# Shaping a minibinder against a Pseudomonas phage tail assembly chaperone

Our target was a phage tail assembly chaperone family protein, TAC, from Pseudomonas: MELNIKSLDAAGAFVGLPVKKDIEWFSGGKKQKATVYIRLDSFQEMNRRWEDQGRGVDVFASRIAHGTCKKDGSPVFTVEDVLGTGATGRGPLCAQLTLALLDALNEVNGIKQDEAEKK

Our starting point was this 92-residue minibinder: DRINFGSNEFNILIARVAQLKSYSEEGAKKFDEKYGDDIKEIRKILEKFEEKREKGELELSEEDIEDKRKMQMIILKGYSYASRLIRELRNQ

Folding the sequences together gives this model.
């Protein structure tokens, strides 16, 4: 393949649109349901997480904030929203929602992690 | 307060392990066999960091930075392992 934009695009080298995931979790005394969109891993997304890690930011909060979005691609969460450290007075996300979001992120982007742990 | 000592990251790991235990006592035993000693080490590291926070010591020594890096690596590996065990149980 000659290295150019057309050949790279045809080979799937560019990251596609966010993936729709339906999630469930228990909070507020009942089962909650939501739809979230998961950004596919790209150099830009991995770099954002690497930069956060270099600043000492919580790795799970960074993954959620950068890896999830609305249908239109706009952000759902800041890192501060996830941790409950912003000016809003809200606490952190509950553990059940946090785990559900991490599951969705892993289902879309985490296959390589499982293969690495096979030894 | 602004220094991430890793306690929130550890709490997420513990929540995942508790979820694993709710699905399977055997799965929880597998996790403990593989990571139980590491969990004890992380608790000691976090105890040390909490003492530093209580004293107002916000600077991390080179040793503290390495302990934090080691702890984060273990947390991520343990999280991935517990998550894999849960996924396998869901596929039964």
């Amino acid at each position: 393949m000659e290295l150019n934009i057309k050949s790279l695009d045809a080979a799937g080298a560019f990251v596609g649109l966010p993936v729709k995931k339906d999630i469930e979790w228990f909070s507020g005394g009942k089962k909650q349901k939501a739809t979230v969109y998961i950004r596919l891993d790209s150099f830009q997304e991995m770099n954002r997480r690497w930069e956060d890690q270099g600043r000492g930011v919580d790795v799970f909060a960074s993954r959620i904030a950068h890896g999830t979005c609305k249908k239109d691609g706009s952000p759902v969460f800041t890192v501060e929203d996830v941790l409950g450290t912003g000016a809003t007075g809200r606490g952190p996300l509950c553990a059940q929602l946090t785990l559900a979001l991490l599951d969705a992120l892993n289902e879309v982007n985490g296959i390589k992690q499982d293969e690495a742990e096979k030894k | 307060d602004r220094i991430n000592f890793g306690s929130n990251e550890f709490n997420i790991l513990i929540a995942r392990v508790a979820q694993l235990k709710s699905y399977s006592e055997e799965g929880a035993k597998k996790f403990d066999e593989k990571y139980g000693d590491d969990i004890k080490e992380i608790r000691k590291i976090l105890e040390k960091f909490e003492e530093k926070r209580e004293k107002g010591e916000l600077e991390l020594s080179e040793e503290d930075i390495e302990d934090k890096r080691k702890m984060q690596m273990i947390i991520l590996k343990g999280y991935s392992y517990a998550s894999r065990l849960i996924r396998e149980l869901r596929n039964q």

Let's begin with the site. The target offered a hydrophobic patch around Val59, Phe60, Leu99 and Leu102, a neighbouring loop carrying Gly56, Val57 and Asp58, and further acidic groups at Asp103 and Asp114. The binder met this surface with Asn4 in its N-terminal loop, Glu9, Ile12 and Arg16 in helix 1, and Ile75, Leu76, Tyr79 and Arg87 in helix 3.

All structures and binding effects here were computed, and would need experiments to confirm them. Each design was made by mutating the best design so far.

## 1. Asn4Phe + Glu9Asn + Ser80Asn

The binder's Asn4 hydrogen-bonded to the backbone of target Gly56, and Ser80 grazed target Glu117. Its Glu9 lay against target Asp58, Val59 and Phe60, hydrogen-bonding to the Val59 backbone despite the like charge of Asp58.

Set against the starting design, this variant was a far weaker predicted binder, with no reliable placement on the target. Perhaps asparagine was too short to do the glutamate's job, but three mutations shared the result.

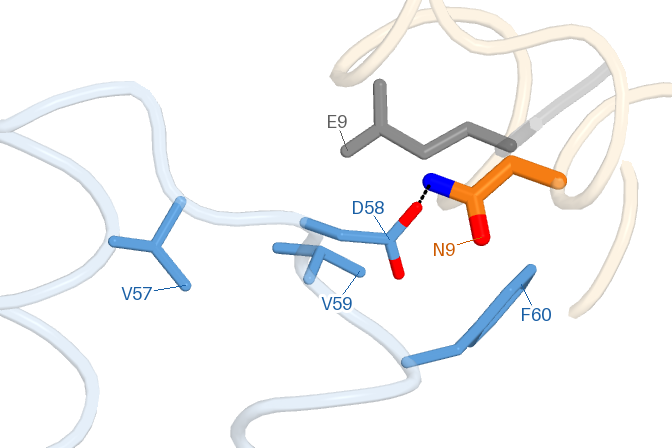
Glu9Asn beside target Val57, Asp58, Val59 and Phe60, with the old side chain gray, the new one orange and the target's residues blue. These views use one predicted model apiece and draw its polar contacts as dashes; the text counts only contacts that most of the models share.

## 2. Asn8Thr + Glu9Val + Arg84Pro

Glu9 held the same contacts, while its neighbour Asn8 brushed target Asp58 and Leu83. In helix 3, Arg84 just reached target Lys118.

With these mutations, predicted recognition deteriorated sharply, and no convincing complex emerged. Threonine, valine and especially proline suit helices poorly, so the binder's fold may have suffered along with its contacts.

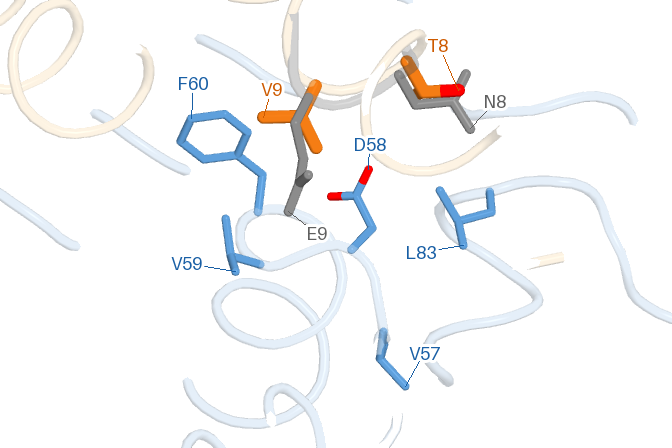
Glu9Val and Asn8Thr, laid onto the earlier pose, with target Val57, Asp58, Val59, Phe60 and Leu83.

## 3. Arg16Trp + Ser80Tyr + Arg87Ser

Now consider two binder arginines. Arg16 rested on target Leu99 and formed a salt bridge with Asp103, while Arg87 paired with target Asp114. Ser80 only skimmed the target.

Predicted binding here was far weaker than that of the starting design, and the binder's position was uncertain. Removing both salt bridges was a plausible cause, as was adding two bulky rings.

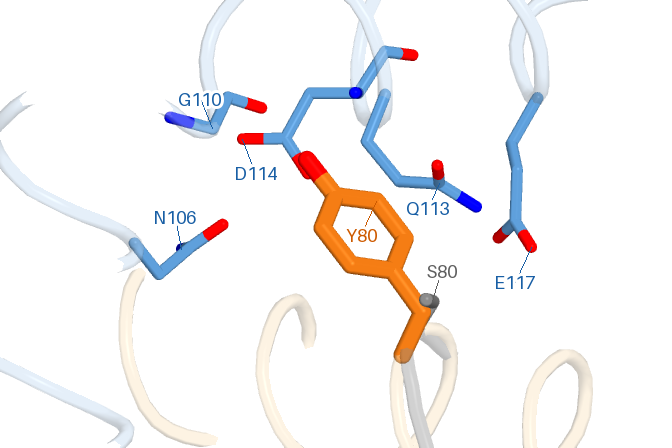
Ser80Tyr, laid onto the earlier pose, with target Asn106, Gly110, Gln113, Asp114 and Glu117.

## 4. Ile12Trp

Ile12, in helix 1, nestled against the target's Phe60 and Thr98.

Compared with the starting design, the tryptophan variant was a much weaker predicted binder and found no dependable pose. This mutation stood alone, so the loss belonged to it. The large indole probably did not fit the space that isoleucine filled.

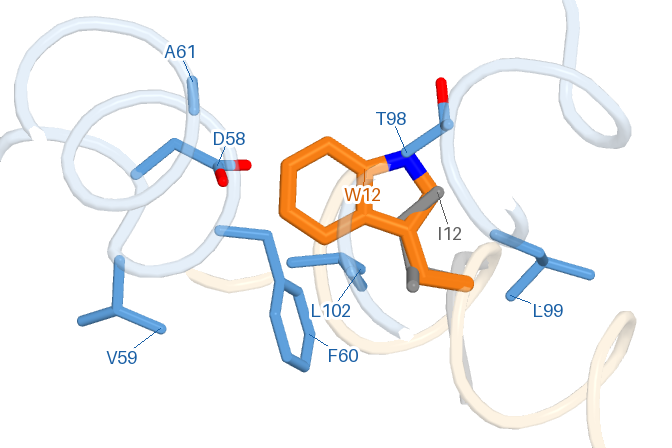
Ile12Trp, laid onto the earlier pose, among target residues including Phe60, Thr98, Leu99 and Leu102.

## 5. Glu9Arg + Ser80Ala + Arg84Asn

Here the charge of Glu9, beside target Asp58, was reversed. Ser80 and Arg84 had only fleeting contact with target Glu117 and Lys118, respectively.

Predicted recognition deteriorated. The binder sat differently, with Arg9 bridging to target Asp103, Ala80 grazing target Ala95 and Asn84 lacking a steady partner. Apparently the new salt bridge could not replace what glutamate had supplied.

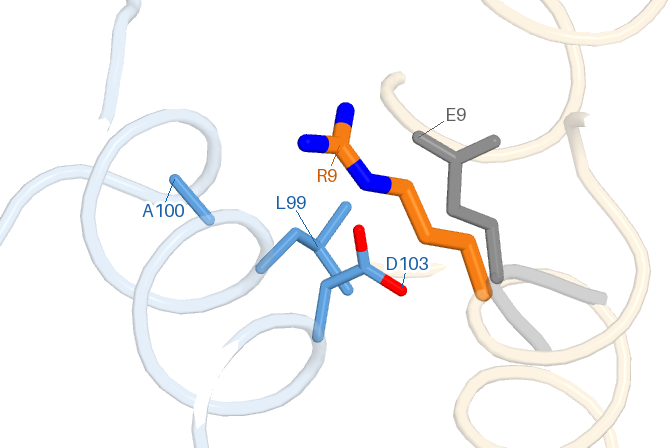
Glu9Arg, with the old binder laid onto the new pose, beside target Leu99, Ala100 and Asp103.

## 6. Asn8His

Asn8, in helix 1, made only glancing contact with the target's Asp58 and Leu83.

For this variant, predicted binding was far stronger than that of the starting design. His8 hydrogen-bonded to target Asp58 and pressed against both Asp58 and Leu83. The imidazole probably suited this mixed surface because it offered polar nitrogens and a flat face together. This became the best design so far, and His8 was carried forward.

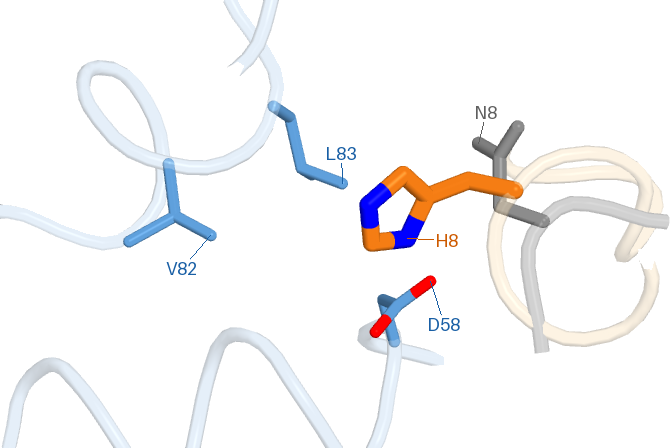
Asn8His with target Asp58, Val82 and Leu83.

## 7. Tyr35Phe + Lys77Tyr + Arg90Gln

Tyr35, in helix 2, had no lasting target contact. In helix 3, Lys77 brushed target Glu117, and Arg90 now formed a salt bridge with target Asp103.

Set against the His8 design, this was a weaker predicted binder. Phe35 settled on target Ala116, Tyr77 grazed target Glu115 and Ala116, and binder Gln72 bonded to the backbone of target Val57. Those gains may have been outweighed by losing the salt bridge and the packing of binder Leu76 on target Phe60.

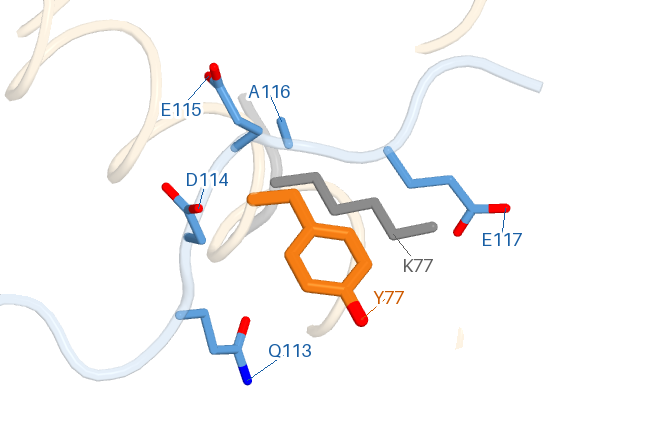
Lys77Tyr beside target Gln113 through Glu117.

## 8. Arg2Leu

Arg2, in the binder's N-terminal loop, scarcely reached the target's Thr85.

With leucine there, predicted recognition continued essentially unaltered. Leu2 found no steady partner, suggesting that neither side chain contributed much in this setting. Arg2 stayed.

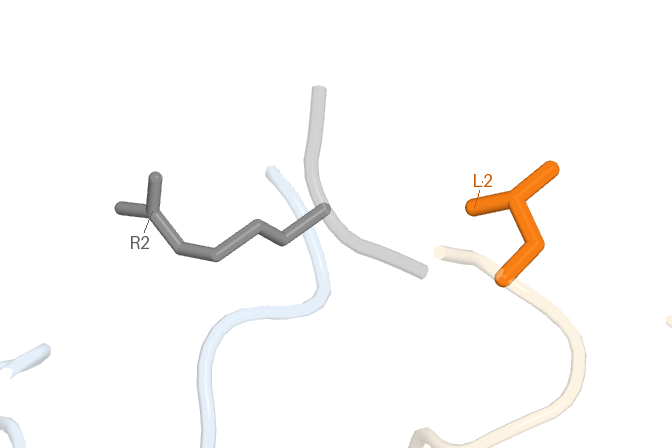
Arg2Leu, with the old binder laid onto the new pose and no target residue near enough to draw.

## 9. Asn4Ala + Arg16Ile + Arg84Glu

By now Asn4 only skimmed target Gly56 through Asp58, and Arg84 brushed target Asp114 and Glu117. Arg16 still engaged target Leu99 and Asp103.

Modelled binding was far weaker than that of the best design so far. The binder shifted, and none of the new residues held a steady contact. I would suspect the lost Arg16 salt bridge, possibly compounded by placing glutamate near an acidic stretch of the target.

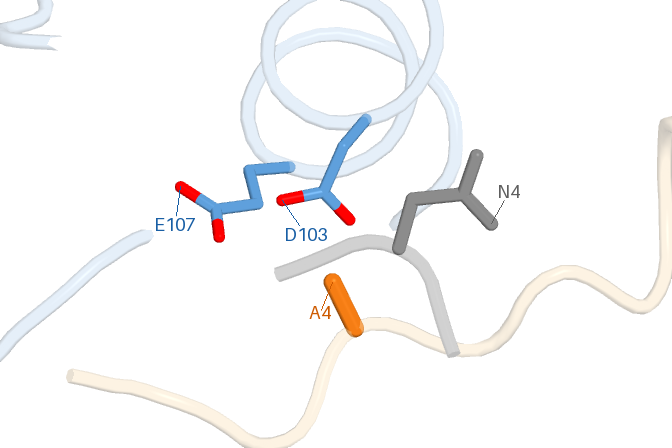
Asn4Ala, with the old binder laid onto the new pose, beside target Asp103 and Glu107.

## 10. Glu9Arg + Gln19Asn + Arg87Leu

Glu9 retained its earlier contacts and also bonded through its backbone to target Asp58. Further along helix 1, Gln19 grazed target Leu99, while Arg87 in helix 3 paired with target Asp114.

Against the best design so far, this was a far weaker predicted binder, with no trustworthy pose. Giving up anchors on two helices at once may have been too much.

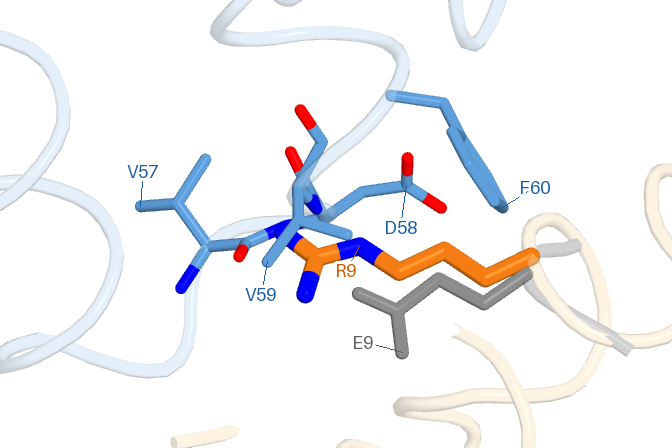
Glu9Arg, laid onto the earlier pose, with target Val57 through Phe60.

## 11. Glu9Ser

What about changing Glu9 alone? Its side chain lay along target Asp58, Val59 and Phe60 and bonded to the Val59 backbone.

Predicted recognition deteriorated greatly. Ser9 bonded to target Asp58 through both backbone and side chain and still touched Phe60, but the Val59 contacts were gone. Glutamate's reach to that backbone was apparently worth more than relief from a neighbouring negative charge.

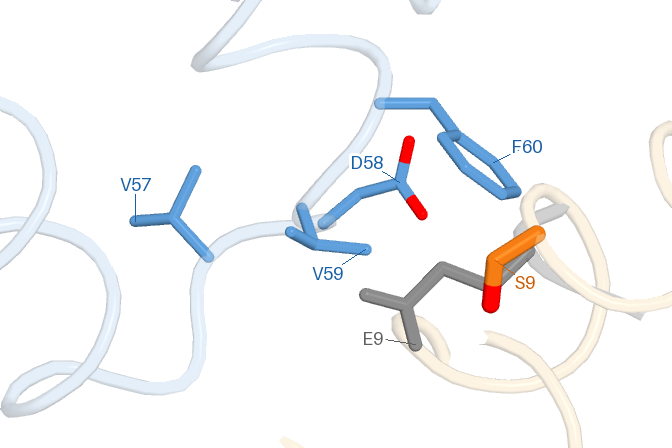
Glu9Ser with target Val57, Asp58, Val59 and Phe60.

## 12. Ala15Ser

Ala15, in helix 1, lightly touched the target's Ala95 and Leu99.

This variant's computed binding was far weaker than that of the best design so far. Ser15 made the same light contacts, so they did not explain the drop. An unpartnered hydroxyl beside a hydrophobic surface, or a less stable helix, might have been responsible.

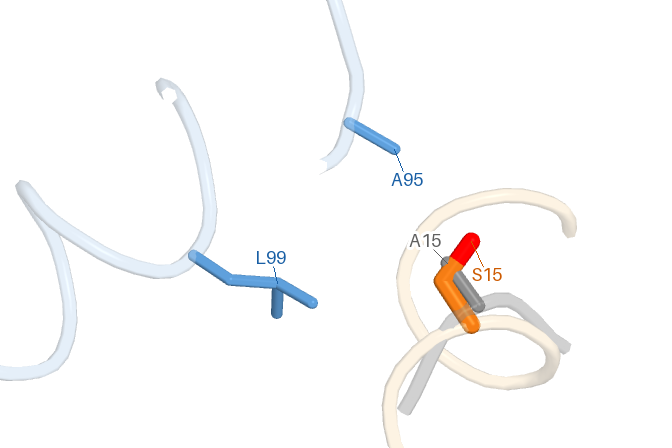
Ala15Ser with target Ala95 and Leu99.

## 13. Glu9Ala + Lys34Arg + Arg90Ile

Glu9 gripped the backbone of target Val59, and Arg90 paired with target Asp103. Lys34, in helix 2, had no regular partner on the target.

Set against the best design so far, this was a weaker predicted binder. Ala9 kept its backbone bond to target Asp58 and its contact with Phe60, and Arg34 brushed target Glu117. As the pose shifted, binder Gln72 bonded to the target's Val59 backbone and binder Leu76 met target Arg63. That seemingly failed to repay the loss of the Glu9 and Arg90 side chains.

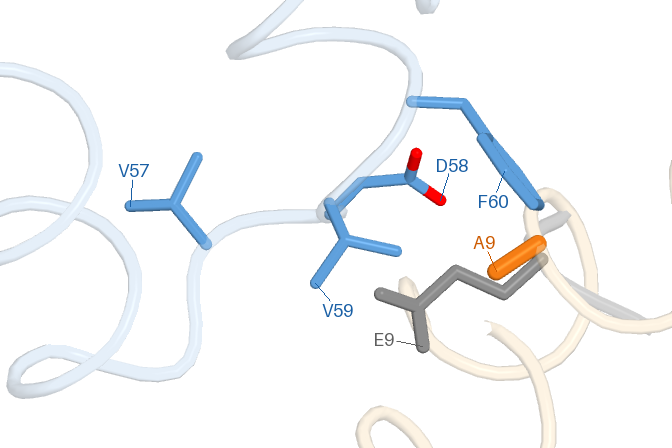
Glu9Ala beside target Val57 through Phe60.

## 14. Tyr79Phe

Tyr79, in helix 3, lay against the target's Phe60, Leu99 and Leu102.

Without the hydroxyl, predicted recognition stayed about the same. Phe79 kept those contacts, which suggested that the ring did the work. Tyr79 was retained.

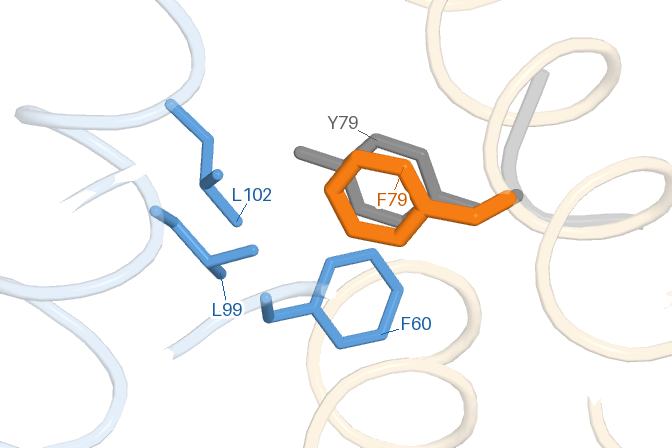
Tyr79Phe with target Phe60, Leu99 and Leu102.

## 15. Asn4Ser + Lys68Leu + Ser80Asn

Asn4 skimmed the target's loop. In helix 3, Lys68 bonded to the backbone of target Gly56, and Ser80 grazed target Gln113, Asp114 and Glu117.

Here predicted binding was stronger than that of the His8 design. Ser4 hydrogen-bonded to target Asp58, Leu68 rested on target Gly56, and Asn80 had no steady contact. Notice what happened nearby: binder Asp1 gained a backbone bond to target Thr85, and binder Arg2 gained a salt bridge to target Asp52 and packing on Val57. Meanwhile, binder Leu76 left target Val59 and Phe60.

A better-seated N-terminal loop probably helped, though no single mutation could be credited. All three were carried forward in the new best design so far.

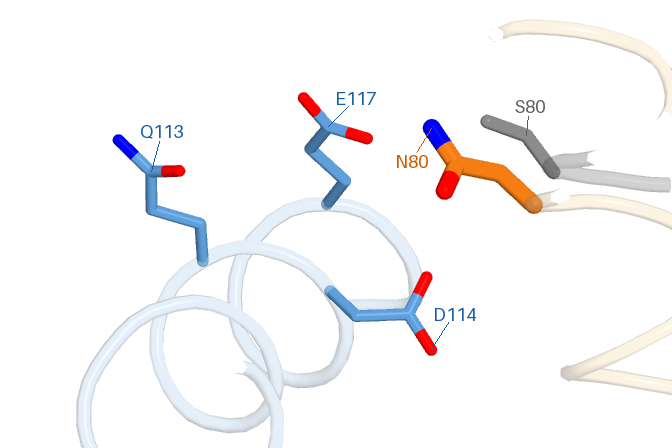
Ser80Asn with target Gln113, Asp114 and Glu117.

## 16. Ile3Phe + Ile12Leu + Glu88Lys

Ile3, in the binder's loop, rested on target Gly56, and Ile12 on target Phe60 and Thr98. Glu88, in helix 3, made no consistent contact.

Compared with design 15, this was a weaker predicted binder. Phe3 added target Val57 to its contacts, Leu12 added target Leu99, and binder Leu76 regained target Phe60. However, Lys88 brushed the target's like-charged Lys118, and binder Arg87 lost its salt bridge to target Asp114, which may have outweighed the extra packing.

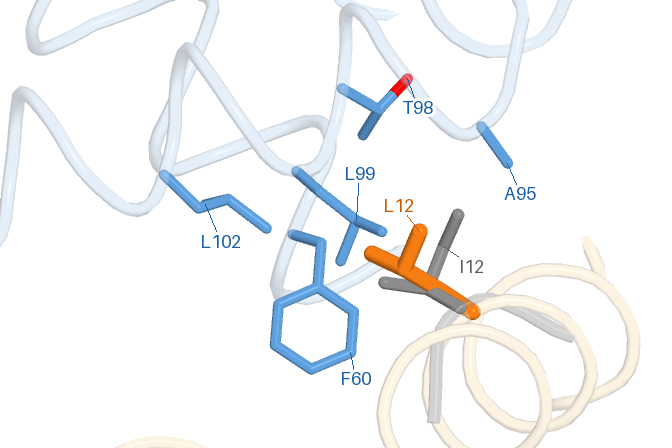
Ile12Leu with target Phe60, Ala95, Thr98, Leu99 and Leu102.

## 17. Arg2Leu + Glu9Ser + Arg69Gln

Arg2 now formed salt bridges with target Asp52 and Glu80, lay against Val57 and Val79, and shared a backbone bond with Asp58. Glu9 still held target Val59, and Arg69, in helix 3, touched target Gly54 and bonded to its backbone.

Predicted recognition deteriorated severely. Gln69 kept that bond, but Leu2 lost its hold and Ser9 traded target Val59 for bonds to Asp58. The pose shifted, and binder Asp1 and Ser4 lost their hydrogen bonds. Glu9Ser had already been costly alone, and Arg2 probably had more to lose than in design 8.

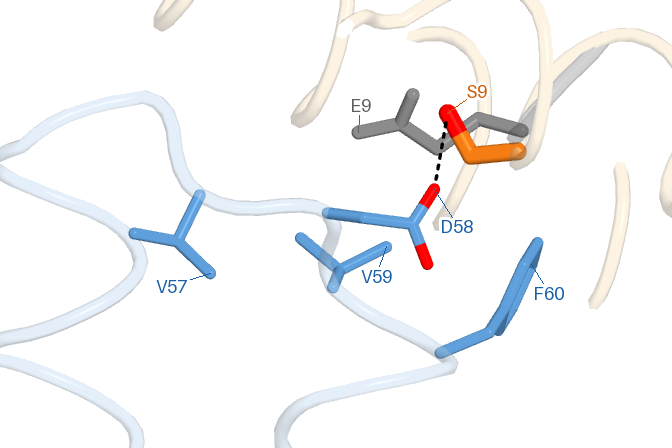
Glu9Ser beside target Val57 through Phe60.

## 18. Ile3Trp

The binder's Ile3 sat against the target's Gly56, loop facing loop.

This variant's predicted binding was far weaker than that of the best design so far. Trp3 still touched target Gly56, but binder Asp1 lost its bond to target Thr85, and binder Arg2 lost its links to target Asp52 and Asp58. The bulky ring likely unseated its neighbours.

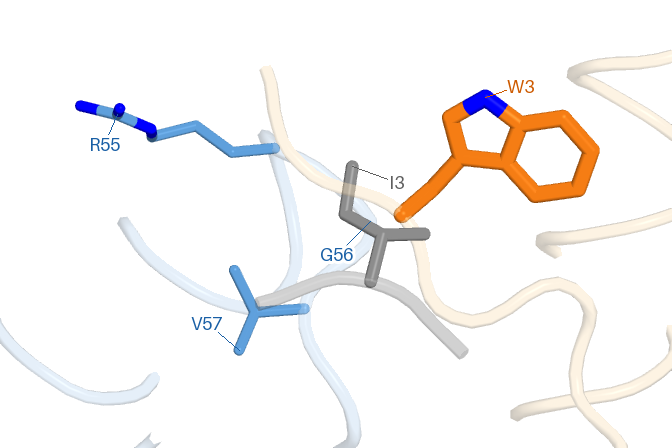
Ile3Trp with target Arg55, Gly56 and Val57.

## What this target wants from a binder

The overall best was design 15, carrying Asn4Ser + Asn8His + Lys68Leu + Ser80Asn. Its interface was modelled with confidence, and its predicted binding was far stronger than at the start.

Here is its sequence: DRISFGSHEFNILIARVAQLKSYSEEGAKKFDEKYGDDIKEIRKILEKFEEKREKGELELSEEDIEDLRKMQMIILKGYNYASRLIRELRNQ

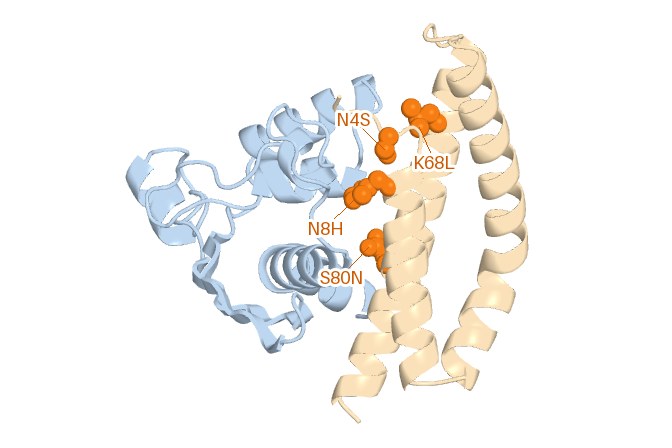
The whole final complex, with the target pale blue, the binder pale orange and the side chains that differ from the start as orange spheres.

So what should you take away? The predictions favored a hydrophobic centre, with binder Ile12, Ile75 and an aromatic ring at position 79 gathered around target Phe60. Beside it, they favored histidine at binder position 8, against target Asp58 and Leu83, and glutamate at position 9, reaching the target's Val59 backbone.

Around the edge, the favored design met target acids with arginines: Arg2 for Asp52 and Glu80, Arg16 and Arg90 for Asp103, and Arg87 for Asp114, although none of these salt bridges was tested alone. Binder Ile3, Ser4, Leu68, Arg69 and Gln72 held the target stretch from Gly54 to Val59 through close packing and hydrogen bonds.

The predictions argued against tryptophan at binder position 3 or 12, serine in place of Ala15, and every design that replaced Glu9, however awkward its charge looked beside the target's Asp58.